The starting design is a nanobody set against a DNA breaking-rejoining protein from Segatella salivae, or possibly one domain of it.

Target: MNKYILQKSSTRPNGWVLTDRENGIVITFDEGLFNESQNVTPLEDVSHTPQELARIMREMGEWVARYHGAICFKDTFVFEFSEDESELHLVRTKPPRWRLVLNRGEFDNIKLATSLRKAAEFLTKKVR

Starting nanobody: EVQLVESGGGLVQAGGSLRLSCVASGINVEDAILAWYRQPPGNERDWVATILLDWTRYADSVKGRFTVSRDNAKNTLYLQMNSLEPEDTATYYCWDLLNKIWGQGTLVTVSS

The nanobody lies across several target strands and their neighboring loops. CDR1 meets target Gln7, Ser10 and Val26, while CDR3 rests on Val17, Thr28 and Thr41. CDR2 covers Ile5, Gln7, Thr19 and Arg21, and joins the framework in holding the target loop from Leu43 to Asp45. Residues are numbered sequentially along each chain, without an antibody numbering scheme.

All structures here are predicted, and every outcome comes from comparing modelled interfaces, with nothing measured. Each step alters the working design, the best so far.

## Step 1: positions 52 and 100

Binder Leu52 rests on target Ile5 and Thr19, while binder Lys100 only grazes Thr41. What does L52N/K100E do?

Predicted binding is sharply reduced, and no reliable pose emerges. Losing a nonpolar contact may be responsible, but the charge reversal could also matter. The starting design stays.

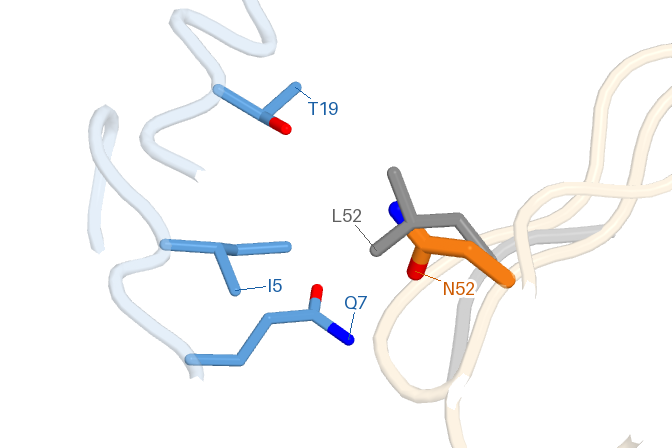
L52N overlaid on the earlier pose near Ile5, Gln7 and Thr19, with the old side chain gray, the new one orange and target residues blue. These views use one predicted model apiece and draw its polar contacts as dashes; only those that persist from model to model count as bonds in the text.

## Step 2: position 31

Binder Asp31 makes a backbone hydrogen bond to target Gln7 and lies against Ser10. How does D31N fare?

It scores above the starting design and is carried forward. Asn31 keeps both contacts, and binder Thr50 now packs against Glu44. A neutral amide may be easier to bury here than a carboxylate.

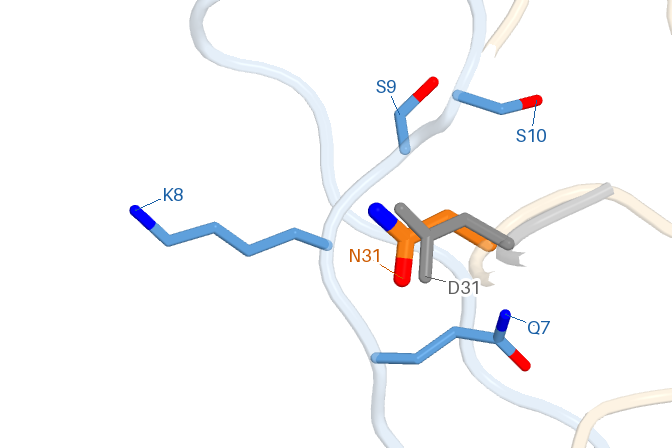
D31N beside target Gln7, Lys8, Ser9 and Ser10.

## Step 3: position 57

Binder Arg57 lies on target Leu43, forms a salt bridge with Glu44 and hydrogen-bonds to its backbone. What follows from R57V?

The variant falls far below the working design and has no dependable placement. Valine probably lacks the reach and hydrogen-bond donors to hold this acidic loop.

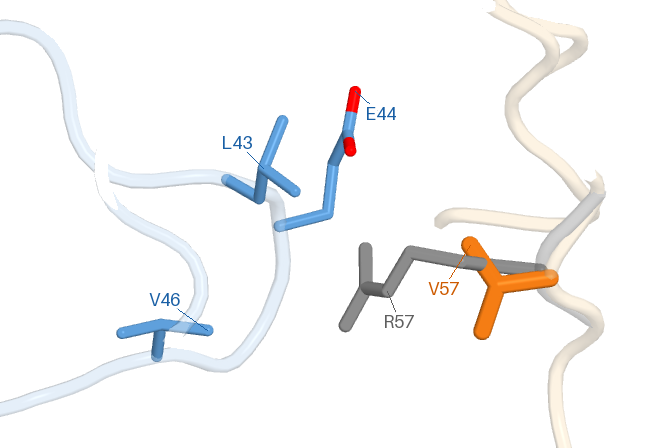
R57V superimposed on the earlier pose, with target Leu43, Glu44 and Val46.

## Step 4: position 28

Binder Asn28 just brushes target Ser10. What is the effect of N28F?

Predicted binding is reduced, so Asn28 stays. The ring makes equally little contact, and binder Thr50 stops packing against Glu44. The added bulk seems to find no surface to cover.

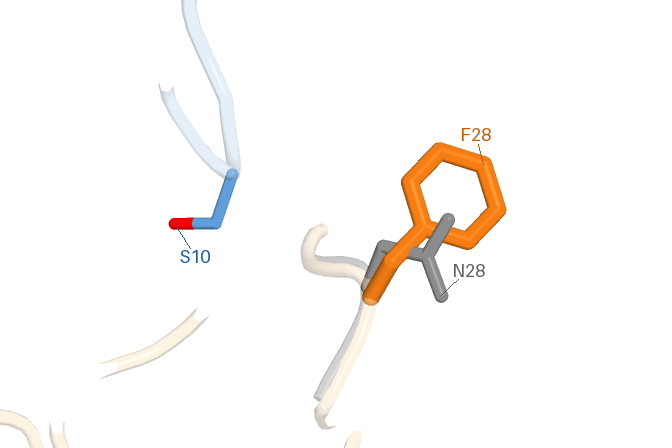
N28F next to target Ser10.

## Step 5: position 98

Binder Leu98 sits on target Val17 and Thr28. How does L98R compare?

It scores far lower, without a trustworthy pose. A long, charged side chain is probably a poor match for this small, largely nonpolar patch.

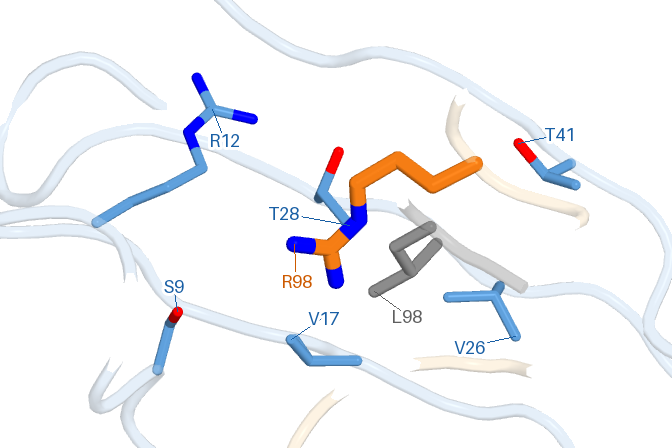
L98R among target residues including Val17, Val26, Thr28 and Thr41.

## Step 6: position 52

Binder Leu52 still covers target Ile5 and Thr19. What happens with L52S?

The variant scores below the working design. Ser52 hydrogen-bonds to Gln7 but gives up the leucine's packing. Binder Arg57 shifts its backbone hydrogen bond from Glu44 to Arg21, and Thr50 loses its packing on Glu44. The new polar contacts apparently cannot repay these losses.

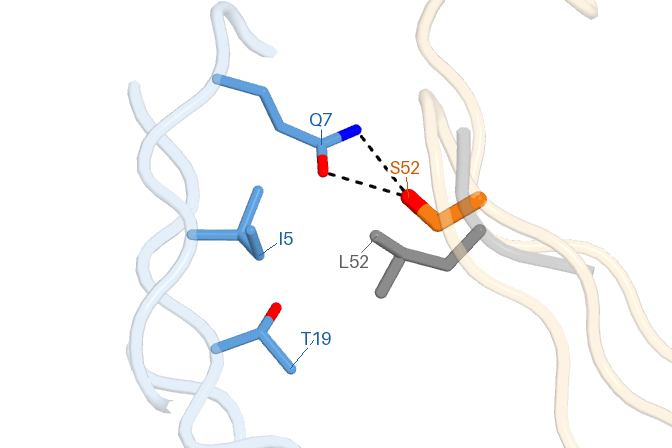
L52S with target Ile5, Gln7 and Thr19.

## Step 7: position 50

Binder Thr50 hydrogen-bonds to target Glu44 and nestles against it. What does T50Y bring?

Predicted binding drops steeply, and the model cannot settle on a pose. Tyrosine retains a hydroxyl, but its ring likely carries that group too far and crowds Glu44.

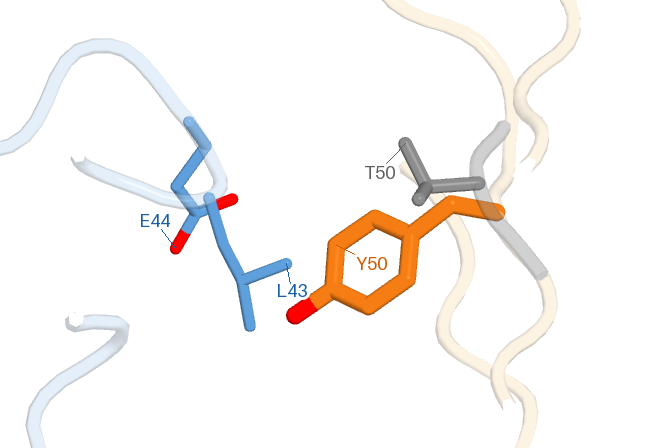
T50Y near target Leu43 and Glu44.

## Step 8: position 57

Binder Arg57 engages target Leu43 and both the side chain and backbone of Glu44. Where does R57Y leave the design?

It lands far below the working design, with its placement uncertain. Since both valine and the larger tyrosine fare badly, arginine's charge and hydrogen-bonding geometry probably matter more than bulk.

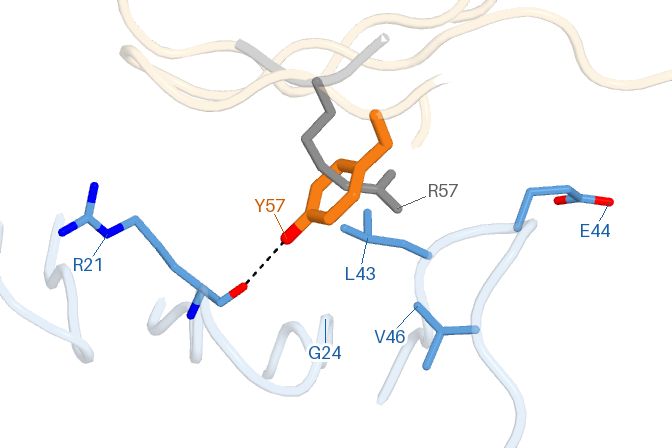
R57Y with target Arg21, Leu43, Glu44 and Val46.

## Step 9: position 52

Binder Leu52 spans target Ile5 and Thr19. What comes of L52V?

Predicted binding is improved, and Val52 joins Asn31 in the working design. Valine keeps the Ile5 contact and binder Trp55 now reaches Ile5 too, although the Thr19 contact and Thr50's packing on Glu44 lapse. Unlike serine, valine stays nonpolar while shrinking, which may let its neighbors settle closer.

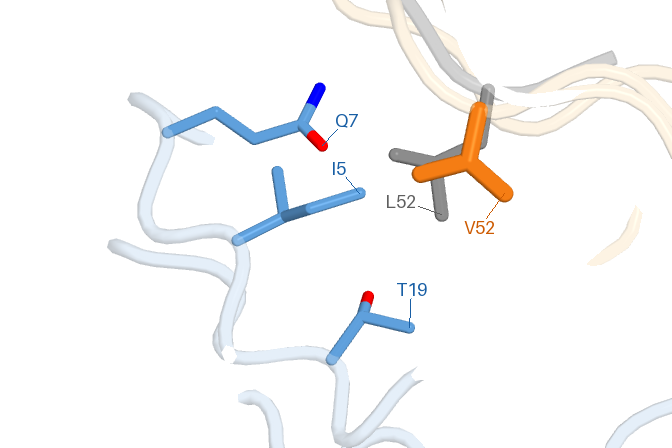
L52V facing target Ile5, Gln7 and Thr19.

## Step 10: positions 28 and 97

Binder Asn28 now has no consistent target contact, and binder Leu97 leans on target Thr41. How does N28I/L97T fare?

The pair scores above the working design, and both substitutions are kept. Ile28 makes a backbone-to-backbone hydrogen bond with Ser10, while Thr97 packs against Glu44 and hydrogen-bonds to it. Binder Ile27, Ile33 and Ala35 gain contacts with Thr11, Leu43 and Glu44, respectively. Arg57 loses its salt bridge, Leu53 leaves Gln7, and binder Asn99 eases off Thr11. The new hydrogen bonds plausibly outweigh these losses, but neither substitution can be credited alone.

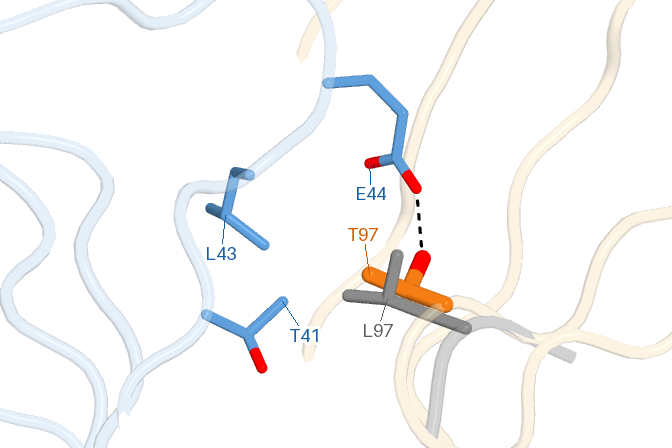
L97T beside target Thr41, Leu43 and Glu44.

## Step 11: positions 26 and 57

Binder Gly26 skims target Thr11, while Arg57 still touches Leu43 and bonds to the Glu44 backbone. What does G26N/R57F do?

Predicted binding is greatly reduced, leaving no credible pose. Phenylalanine cannot supply arginine's hydrogen bond, which fits the earlier results at this position, though replacing the glycine may contribute.

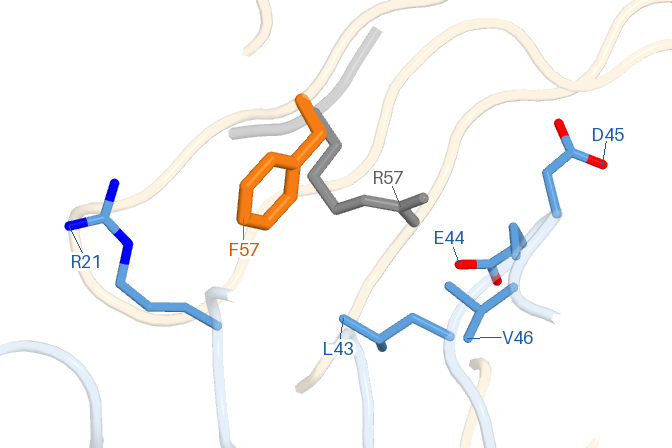
R57F near target Arg21, Leu43, Glu44, Asp45 and Val46.

## Step 12: position 33

Binder Ile33 contacts target Val26 and Leu43. What follows from I33D?

The variant scores far below the working design and cannot be placed reliably. Aspartate would put a charge against nonpolar side chains and near acidic Glu44, both likely costly.

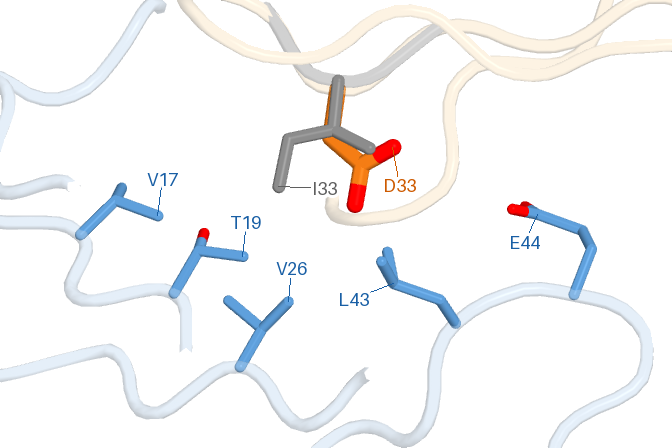
I33D overlaid on the earlier pose, with target Val17, Thr19, Val26, Leu43 and Glu44.

## Step 13: positions 35 and 55

Binder Ala35 abuts target Glu44, and binder Trp55 covers Ile5, Arg21 and Leu43. What is the effect of A35R/W55T?

Predicted binding falls heavily, with no convincing pose. Arginine may be too large for alanine's space despite its complementary charge, and threonine cannot match tryptophan's broad face. Either could explain the loss.

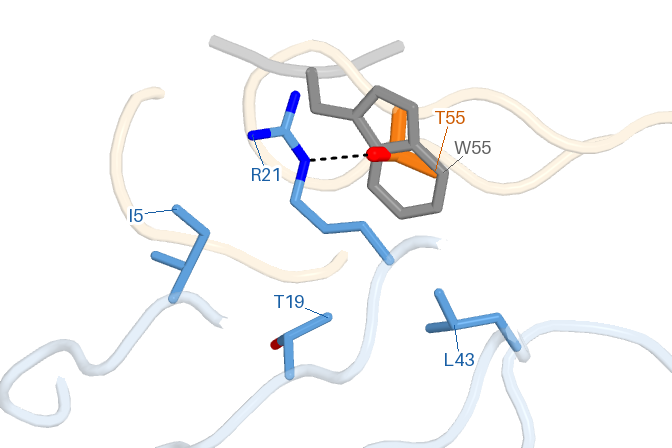
W55T with target Ile5, Thr19, Arg21 and Leu43.

## Step 14: position 53

Binder Leu53 now lies against target Ile5. How does L53K compare?

Predicted binding is essentially unchanged, and Leu53 stays. Lysine keeps the Ile5 contact, probably through its hydrocarbon stem, with its charge free to face solvent.

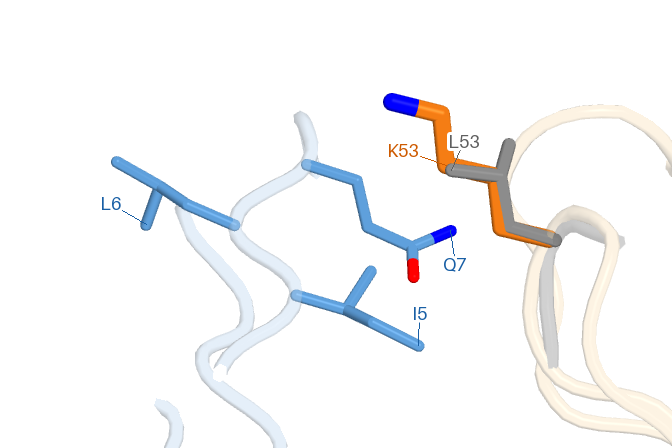
L53K alongside target Ile5, Leu6 and Gln7.

## Step 15: positions 26 and 98

Binder Gly26 makes slight contact with target Thr11, and Leu98 now rests on Val17, Thr28 and Thr41. What happens with G26Y/L98Y?

The pair scores far lower and yields no dependable pose. A ring might crowd the leucine's site, or losing glycine might strain CDR1. This step cannot separate the two.

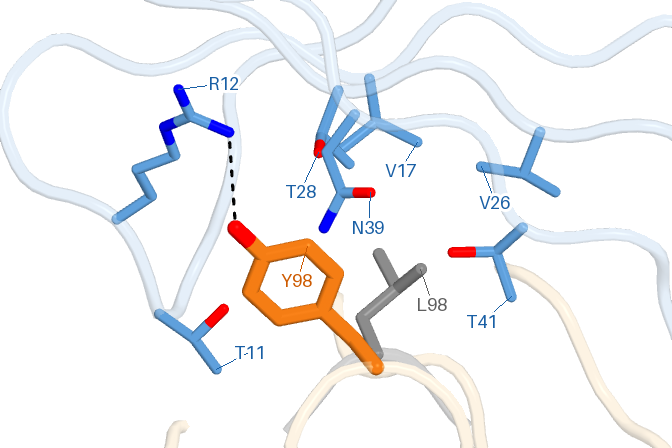
L98Y among target residues including Val17, Val26, Thr28 and Thr41.

## Step 16: position 98

Binder Leu98 has the same partners, target Val17, Thr28 and Thr41. What does L98F do by itself?

Predicted binding is again sharply reduced, and the pose is uncertain. Phenylalanine is nonpolar, so shape seems to matter too. Arginine, tyrosine and phenylalanine may all be too large here.

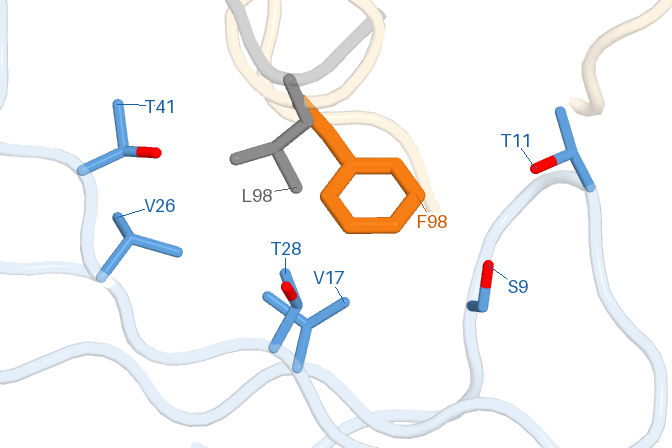
L98F near target Val17, Val26, Thr28 and Thr41.

## Step 17: position 27

Binder Ile27 rests against target Thr11. What comes of I27P?

It scores far below the working design. Pro27 touches Ser10 instead, and binder Leu53 regains Gln7, but Ile28 loses its backbone hydrogen bond with Ser10. Proline's constrained backbone likely pulls its neighbor out of alignment.

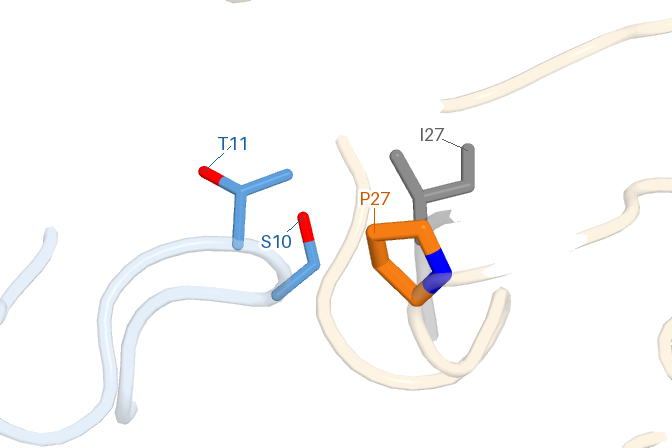
I27P beside target Ser10 and Thr11.

## Step 18: positions 50 and 97

Binder Thr50 and Thr97 both hydrogen-bond to target Glu44, and Thr97 also packs against it. How does T50I/T97E fare?

Predicted binding is much reduced, with no reliable placement. Both hydroxyls disappear and a negative charge arrives beside Glu44. Each change is plausibly harmful, though their shares are unknown.

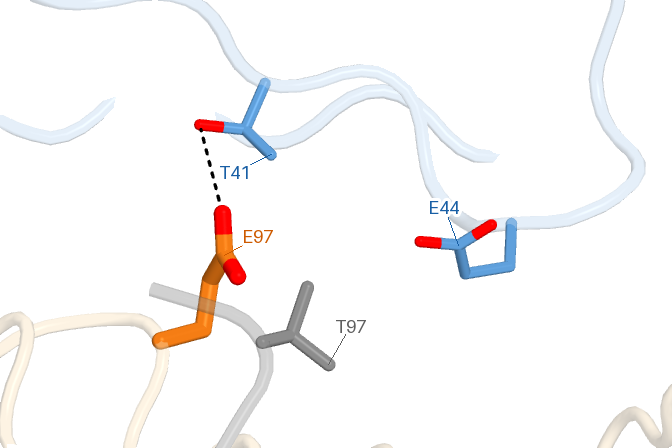
T97E with target Thr41 and Glu44.

## Step 19: position 99

Binder Asn99 only lightly touches target Ser10 and Thr11. What does N99S bring?

The variant scores below the working design and is set aside. Ser99 has no lasting target contact. Binder Ile28 gains packing on Ser10 and Arg57 recovers its salt bridge, but Ile33 and Val52 leave Leu43, and Ala35 leaves Glu44. That loosening may explain the loss, though the contacts do not show how serine causes it.

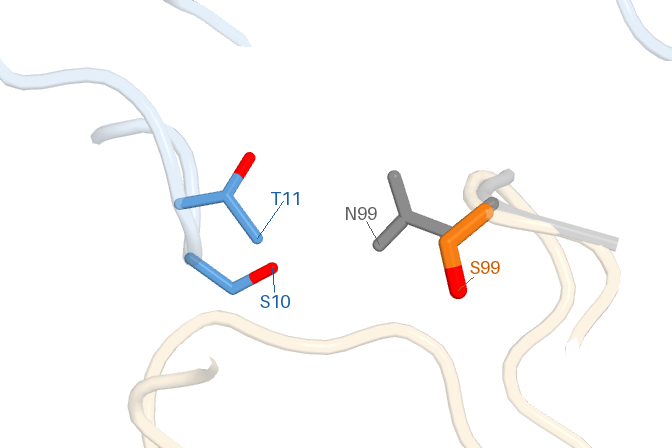
N99S near target Ser10 and Thr11.

## The resulting design

The best design carries N28I/D31N/L52V/L97T. It scores far above the start, and its predicted interface is of moderate confidence.

Final nanobody: EVQLVESGGGLVQAGGSLRLSCVASGIIVENAILAWYRQPPGNERDWVATIVLDWTRYADSVKGRFTVSRDNAKNTLYLQMNSLEPEDTATYYCWDTLNKIWGQGTLVTVSS

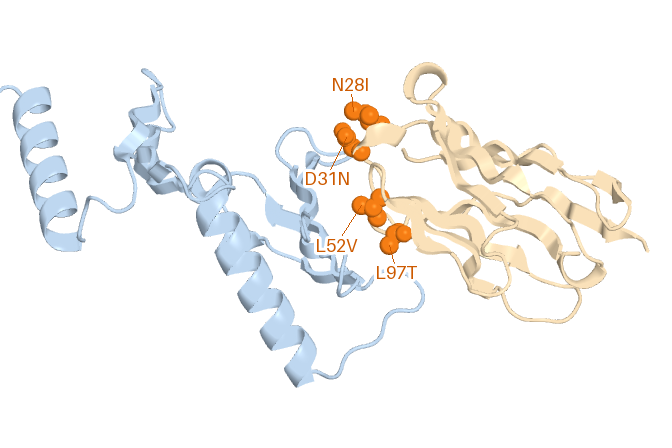
The whole final complex, with the target pale blue, the binder pale orange and side chains that differ from the start as orange spheres.

## What this target wants

The predictions favor surrounding target Glu44 with hydrogen-bond donors: binder Thr50, Trp95 and Thr97 engage it, while Ala35, Tyr37 and Trp47 pack around it. Arg57 bonds to its backbone and lies on Leu43, and every replacement tried scores far lower, even after the salt bridge is gone.

On the strands, they favor nonpolar side chains of fitting size: binder Ile33 on Val26 and Leu43, Leu98 on Val17, Thr28 and Thr41, and Val52, which ends up against Ile5, Thr19 and Leu43. Trp55 adds broad cover, though it is never changed alone, and position 53 tolerates lysine. In CDR1, they favor neutral Asn31 by target Gln7 and a backbone that lets Ile28 pair with Ser10.

They disfavor charges at binder positions 33 and 98, rings at 28, 50 and 98, proline at 27, and serine at 52 or 99. An acidic side chain beside target Glu44 also looks best avoided.